User: The target is 50S ribosomal protein L13: MTIIKTHTGTVITKDGPQVKKLHQTVRMWVVGKNEFYHKGTGRRHFAENTRRRLLLDTIKPIGVKHV

The starting antibody Fv, numbered sequentially along each chain, is: VH: QVQLQESGPGLVKPSETLSLTCTVSGGSSSGRIQYWGWIRQPPGKGLEWIGSIDSTGEPDYNPSLKSRVTISVDTSKNQFSLKMNSMTAADTAVYYCARIEILRLGDDDSSNAAGFAYWGQGTLVTVSS VL: QSALTQPPSVSGAPGQRVAISCTGSSADNFEGSSFHWYQQLPRTAPKLLIYGDDRRPSGVPDRFSGSQSGTSASLVITGLQPEDEADYFCQSFDISLEADVFGTGTKVTVL

The predicted pose of the binder on its target:
Amino acid sequence: MTIIKTHTGTVITKDGPQVKKLHQTVRMWVVGKNEFYHKGTGRRHFAENTRRRLLLDTIKPIGVKHV
Amino acid sequence: QVQLQESGPGLVKPSETLSLTCTVSGGSSSGRIQYWGWIRQPPGKGLEWIGSIDSTGEPDYNPSLKSRVTISVDTSKNQFSLKMNSMTAADTAVYYCARIEILRLGDDDSSNAAGFAYWGQGTLVTVSS
Amino acid sequence: QSALTQPPSVSGAPGQRVAISCTGSSADNFEGSSFHWYQQLPRTAPKLLIYGDDRRPSGVPDRFSGSQSGTSASLVITGLQPEDEADYFCQSFDISLEADVFGTGTKVTVL
Repeated sequence: MTIIKTHTGTVITKDGPQVKKLHQTVRMWVVGKNEFYHKGTGRRHFAENTRRRLLLDTIKPIGVKHV
Repeated sequence: QVQLQESGPGLVKPSETLSLTCTVSGGSSSGRIQYWGWIRQPPGKGLEWIGSIDSTGEPDYNPSLKSRVTISVDTSKNQFSLKMNSMTAADTAVYYCARIEILRLGDDDSSNAAGFAYWGQGTLVTVSS
Repeated sequence: QSALTQPPSVSGAPGQRVAISCTGSSADNFEGSSFHWYQQLPRTAPKLLIYGDDRRPSGVPDRFSGSQSGTSASLVITGLQPEDEADYFCQSFDISLEADVFGTGTKVTVL
């Protein structure tokens, strides 16, 4: 199944900030396989370290196509 | 080597509170967040996740048990604990503590998985009227 | 409702291939999360057998293999041996509930 991404957000990585496509559940922002961020904090679920995190203030809807 | 050992009473009366401690020894922390979990298994039955806790003290609970479960950690003693209120005969099980490992699937932390990599031997808790 | 269903039992003769399925009650509950497998020998604690769908920890023989296809996961044992007689559990993370879920378990019997 293909899950449609609805938002973008910036993730801080070891290689600097990166813009990622997101979809959501009730409590998570989901980037991809095994990559989930808590909506309240932007911390990664099962984080290896605290550096990798989603910047909640950068999250915005993906624009709809103008016809 | 990471080793885990459950300790606590093997017999609990109905309606009382179960209190278990898991002592963790071996292994090293290189500044990474550590994760531990409690899992139980009724005799002859399957595994049920009770909850998990990280080294910052943030717990997660099985929604079906959340109202009566508290997990806490004392990193200075390398211990984490389980309290489960209002025990009944249905709670009779072997209780395991386990360490969750963050397992890299590629070269960096963008592609990883979390599995229960190390388990204690388990302790039977019997709820007897 | 979040559940991972496995067949209660499978059996095979020594040297045969057996496969164990692990299927979520809803396909979307576990999409985006890896599946793990555990072997539980009689009267022992579970042991991590497969992680990240298809990876083997050090010391696990290569006759054990895992895979995931969309809605389900599979564990395959080739060259079945008497010491493989055990209970096997899959496990994954339900993203919607924020909960770890173990499968119902499969007893493998070596004939």

Every structure and binding effect discussed here is computed, not measured.

True or false: with light-chain F30G, the binder no longer binds as well as its parent.

Advisor: False; it is predicted to bind better, and this design becomes the parent. Light-chain Phe30 has no steady target contact, and Gly30 only grazes target Lys33. Next door, light-chain Asn29 gains a hydrogen bond to the backbone of target Met1 and packs against target Ile3. Glycine may let the loop settle more favourably, although heavy-chain contacts with target Glu48 are lost.

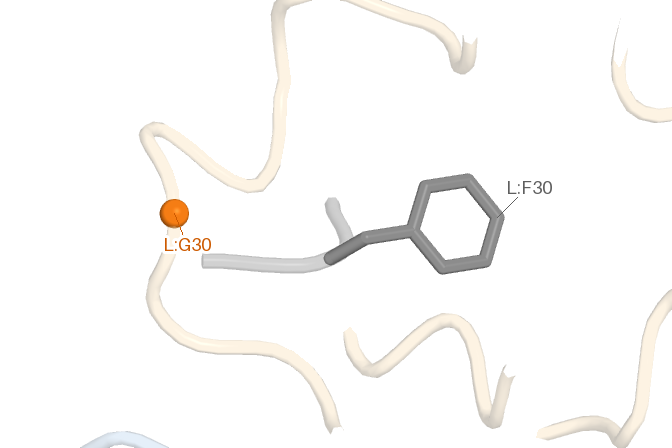
Light-chain F30G, with the old side chain in gray overlaid on the new pose in orange; target residues, otherwise blue, are too distant to appear. In every panel, a dashed line is a polar contact in that particular model; the discussion ignores those that don't recur across predictions.

User: Evaluate heavy-chain E58F/light-chain S34D: better binder, worse binder, or equivalent?

Advisor: A better binder by prediction, so both edits carry forward. Heavy-chain Glu58 hardly reaches target Arg43, whereas Phe58 rests against target His38. Light-chain Asp34 keeps serine's hydrogen bonds to target Asn34 and adds a salt bridge to target Lys33. Aromatic packing and charge pairing could both contribute.

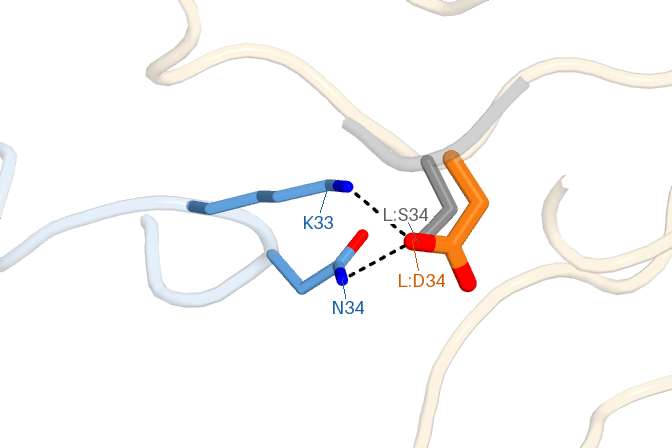
Light-chain S34D with target Lys33 and Asn34.

User: How does heavy-chain A113T affect the thermodynamic favourability of binding?

Advisor: It goes down in the model, so the parent stays. Heavy-chain Ala113 packs against target Phe46; threonine loses that contact and merely brushes target Asn34. A branched, polar side chain probably fits less well beside the ring than a methyl group does.

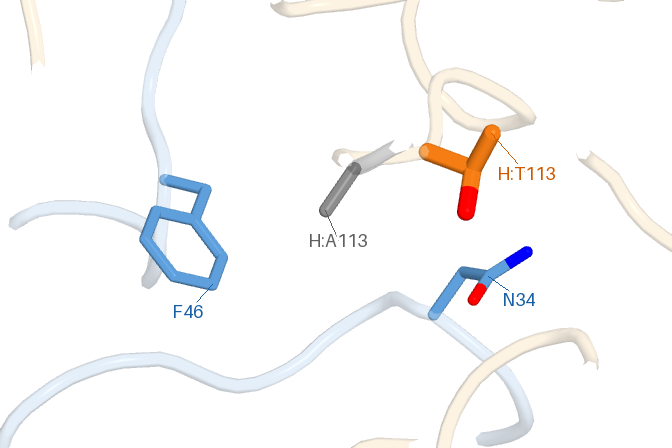
Heavy-chain A113T with target Asn34 and Phe46.

User: Say whether heavy-chain I33E/light-chain E98D hurts or helps binding.

Advisor: It hurts predicted binding severely, and both edits are dropped. Heavy-chain Glu33 gains a salt bridge to target Arg43 but loses isoleucine's packing and backbone hydrogen bond with target Glu48, perhaps through charge repulsion. Light-chain Asp98 keeps the salt bridge to target Arg27, but this shorter side chain loses contact with target Val26 and packing against target Thr25. Either edit could be responsible.

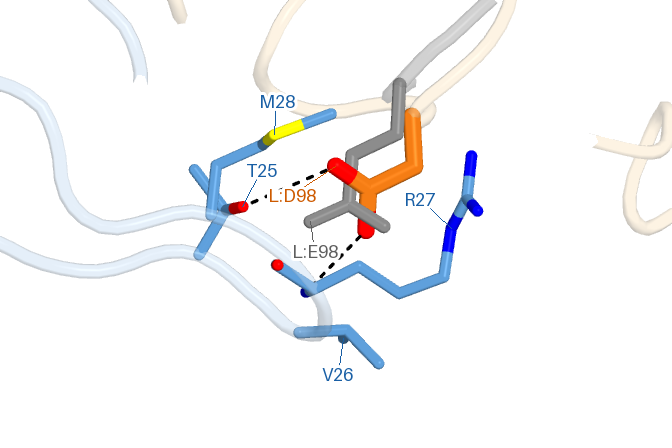
Light-chain E98D with target Thr25, Val26, Arg27 and Met28.

User: Give me a call on heavy-chain S111Y: keep, cut, or indifferent?

Advisor: Indifferent; predicted binding is about flat, and the parent stands. Heavy-chain Ser111 hydrogen-bonds to the backbone of target Phe46. Tyrosine instead hydrogen-bonds to target Asn34 and lies against it and target Arg44, apparently an even trade.

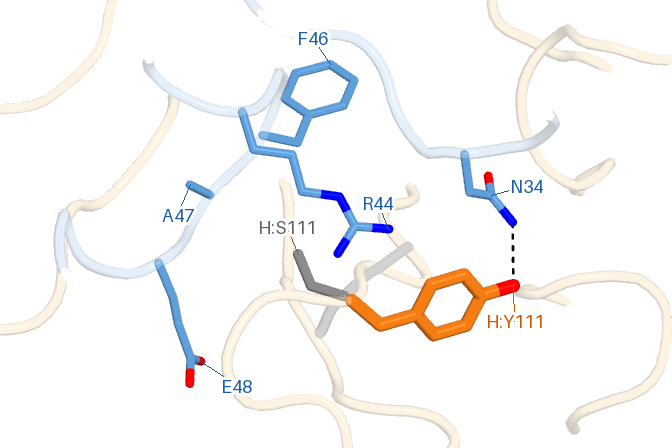
Heavy-chain S111Y with target Asn34, Arg44 and Phe46 through Glu48.

User: True or false: with heavy-chain N112Y, the binder falls short of the parent.

Advisor: False; it is expected to bind about as well, and the edit is set aside. Heavy-chain Asn112 sits against target Asn34, while tyrosine packs and hydrogen-bonds with target Glu48. Heavy-chain Asp109 also stops packing against target Arg52, so gains and losses may cancel.

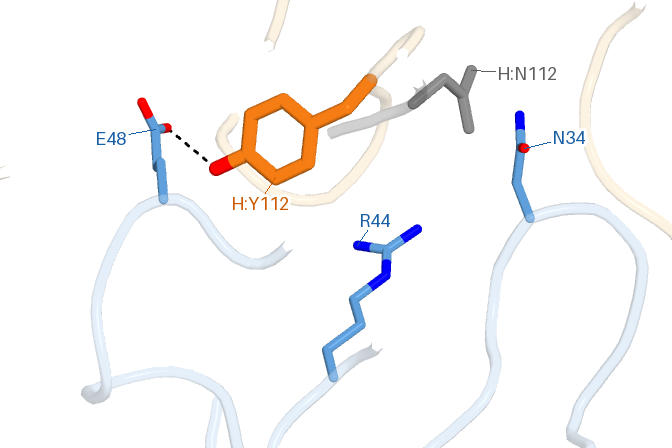
Heavy-chain N112Y with target Asn34, Arg44 and Glu48.

User: Evaluate heavy-chain F58I/light-chain N29K: better, worse, or equivalent?

Advisor: Equivalent in the prediction, so the parent remains. Heavy-chain Ile58 gives up the ring's contact with target His38 and only skims target Arg43. Light-chain Lys29 retains target Ile3 but lets go of target Met1. The contacts don't explain why these losses cost so little.

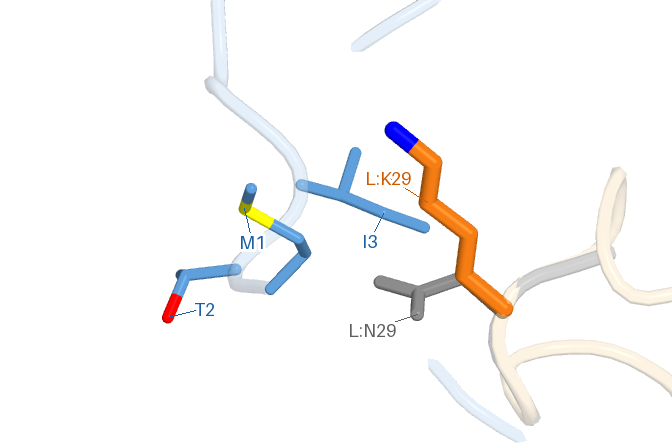
Light-chain N29K with target Met1, Thr2 and Ile3.

User: How is the favourability of binding affected by heavy-chain Y35M/light-chain I95M?

Advisor: It is essentially unaffected in the model, and neither edit is kept. Heavy-chain Met35 still meets target Phe46 but loses tyrosine's packing and hydrogen bond with target Ala47. Light-chain Met95 covers target Met28, Val30 and Phe36, as isoleucine does, and also reaches target Thr25. Flexible, nonpolar methionine seems compatible with both hydrophobic patches.

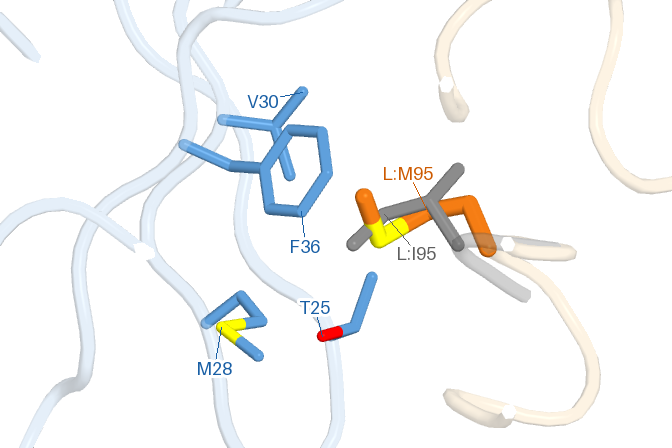
Light-chain I95M with target Thr25, Met28, Val30 and Phe36.

User: Does heavy-chain S111I/light-chain I95F hurt or help?

Advisor: It hurts computed binding greatly, and the parent stays. Heavy-chain Ile111 replaces serine's hydrogen bond to the backbone of target Phe46 with packing against charged target Glu48. Light-chain Phe95 trades target Met28 for Thr25, against which light-chain Glu98 no longer packs. The missing hydroxyl or the rigid ring could be the cause; this design cannot separate them.

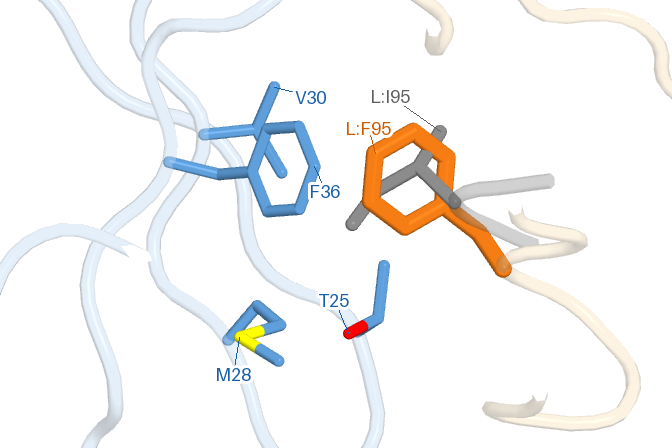
Light-chain I95F with target Thr25, Met28, Val30 and Phe36.

User: Your call on heavy-chain D108N: keep, cut, or indifferent?

Advisor: Indifferent; modelled binding is level, so aspartate remains. Heavy-chain Asp108 hydrogen-bonds through its backbone to target Asn49, while asparagine makes no lasting contact. Neither that bond nor the charge appears essential.

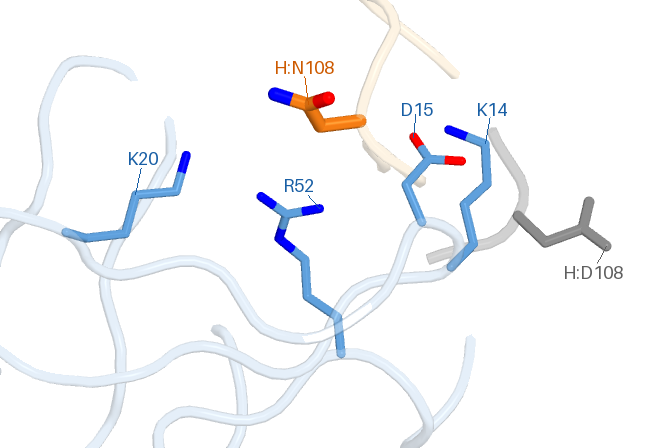
Heavy-chain D108N, the old binder overlaid on the new pose, with target Lys14, Asp15, Lys20 and Arg52.

User: True or false: with heavy-chain P59T/S111Y, the binder no longer matches the parent's binding.

Advisor: False; predicted binding now surpasses it, making this the parent. Heavy-chain Pro59 has no stable contact, but Thr59 forms a backbone hydrogen bond to target Arg27. Heavy-chain Tyr111 exchanges serine's bond for packing across target Phe46, Ala47 and Glu48, plus hydrogen bonds with target Arg44 and Asn49. Heavy-chain Tyr35 also gains bonds to target Arg43 and Phe46. Since S111Y alone is neutral and sits differently, P59T seems to matter, by itself or together with the tyrosine.

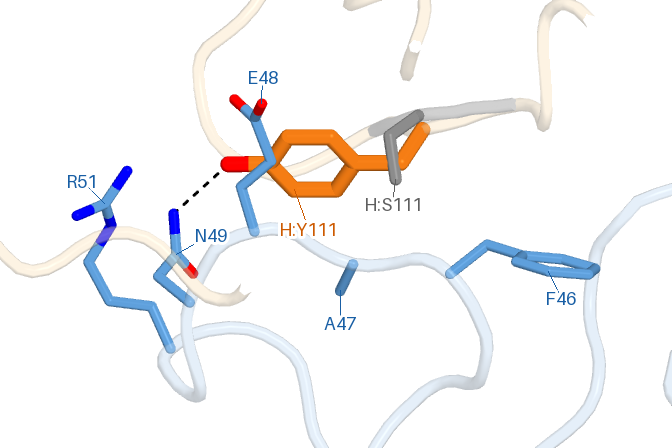
Heavy-chain S111Y with target Phe46 through Asn49 and Arg51.

User: Evaluate heavy-chain Y35H/N112T: better, worse, or equivalent?

Advisor: A worse binder by prediction, so both edits are discarded. Heavy-chain His35 keeps packing against target Phe46 and bonding to the backbone of target Ala47, but loses tyrosine's hydrogen bonds to target Arg43 and Phe46. Heavy-chain Thr112 hydrogen-bonds to target Asn34 instead of packing there. Heavy-chain Phe58 also leaves target Arg27 and Met28, suggesting a wider disturbance.

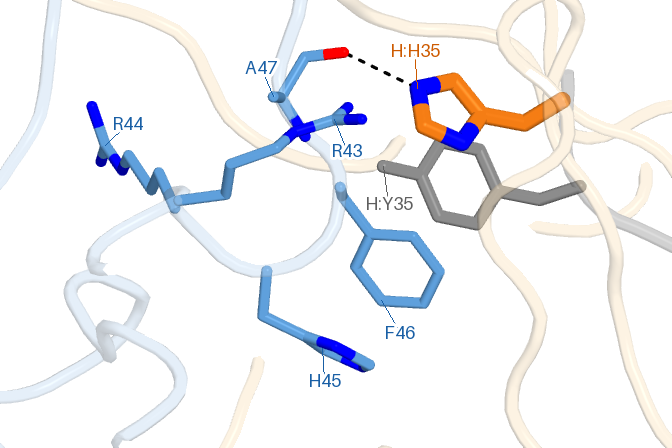
Heavy-chain Y35H with target Arg43 through Ala47.

User: What does heavy-chain T56Y do to the favourability of binding?

Advisor: It is predicted to change little, and the parent stands. Heavy-chain Thr56 hydrogen-bonds to target Arg43, whereas tyrosine leans against it. Heavy-chain Ile33 and Tyr35 lose that arginine, perhaps offset by new heavy-chain contacts with target Arg44 and Phe46.

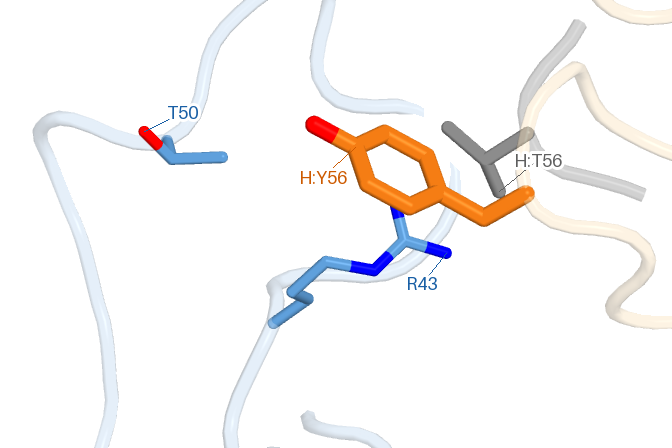
Heavy-chain T56Y with target Arg43 and Thr50.

User: Say whether heavy-chain Y35H/light-chain G32L hurts or helps.

Advisor: Neither, in the model, and the parent is retained. Heavy-chain His35 again loses the bonds to target Arg43 and Phe46. Light-chain Leu32 loses glycine's backbone bond with target Asn34 and scarcely meets target Lys33. Heavy-chain Tyr111 picks up that asparagine, which may compensate. Histidine's effect seems to depend on the accompanying edit.

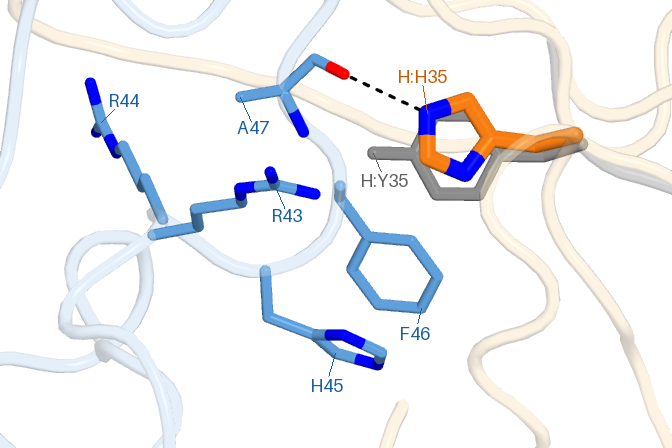
Heavy-chain Y35H with target Arg43 through Ala47.

User: Give me a call on heavy-chain L103V: keep, cut, or indifferent?

Advisor: Indifferent; computed binding is flat, so leucine stays. Neither side chain steadily touches the target, which probably explains the tolerance.

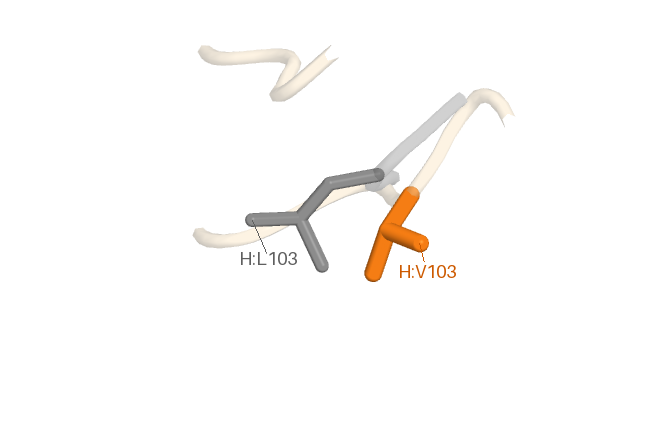
Heavy-chain L103V, with no target residue near enough to show.

User: True or false: with heavy-chain N112T/light-chain G32L, the binder binds less well than the parent.

Advisor: False; it is predicted to bind about equally, and the parent is unchanged. Both positions lose their contact with target Asn34: heavy-chain Thr112 only grazes target Arg44 and Phe46, and light-chain Leu32 brushes target Lys33. New hydrogen bonds from light-chain Glu31 to target His23 and light-chain Ser33 to the backbone of target Lys33 may make up the difference.

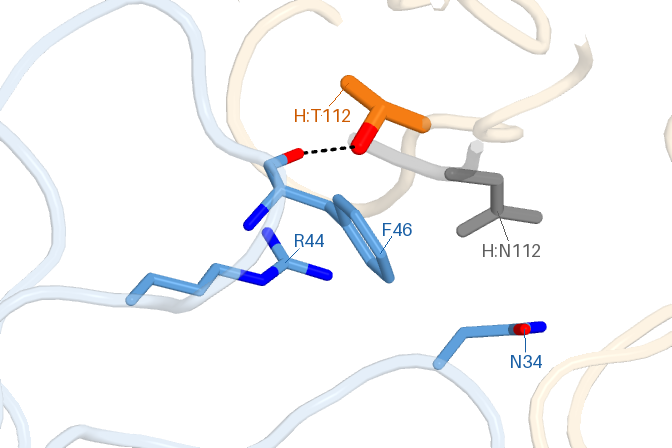
Heavy-chain N112T with target Asn34, Arg44 and Phe46.

User: Which design is best overall?

Advisor: The one with heavy-chain E58F/P59T/S111Y and light-chain F30G/S34D, predicted to bind far better than the start: VH: QVQLQESGPGLVKPSETLSLTCTVSGGSSSGRIQYWGWIRQPPGKGLEWIGSIDSTGFTDYNPSLKSRVTISVDTSKNQFSLKMNSMTAADTAVYYCARIEILRLGDDDSYNAAGFAYWGQGTLVTVSS VL: QSALTQPPSVSGAPGQRVAISCTGSSADNGEGSDFHWYQQLPRTAPKLLIYGDDRRPSGVPDRFSGSQSGTSASLVITGLQPEDEADYFCQSFDISLEADVFGTGTKVTVL

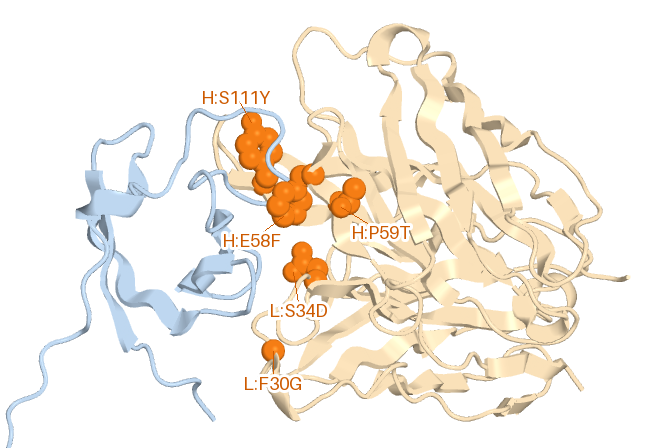
The final complex, with the target pale blue, the binder pale orange and the changed side chains as orange spheres.

User: What does this target want from a binder?

Advisor: The predictions favour nonpolar cover over two patches. Heavy-chain Ile33, Tyr35, Ile102, Tyr111 and a small Ala113 gather around target Phe46 through Glu48, with the tyrosines also supplying hydrogen bonds. Light-chain Ile95 covers target Met28, Val30 and Phe36, where methionine also appears acceptable.

Around these patches, they favour complementary charges: light-chain Asp34 and Asp53 for target Lys33, light-chain Glu98 and heavy-chain Asp60 for target Arg27, heavy-chain Asp54 for target Arg43, and heavy-chain Arg104 for target Glu48. Light-chain Gly30 is preferred to phenylalanine, and heavy-chain Thr59 is favoured alongside Tyr111.

They argue against heavy-chain A113T and Y35H/N112T, and most strongly against heavy-chain I33E/light-chain E98D and heavy-chain S111I/light-chain I95F, though the blame within each pair is unresolved.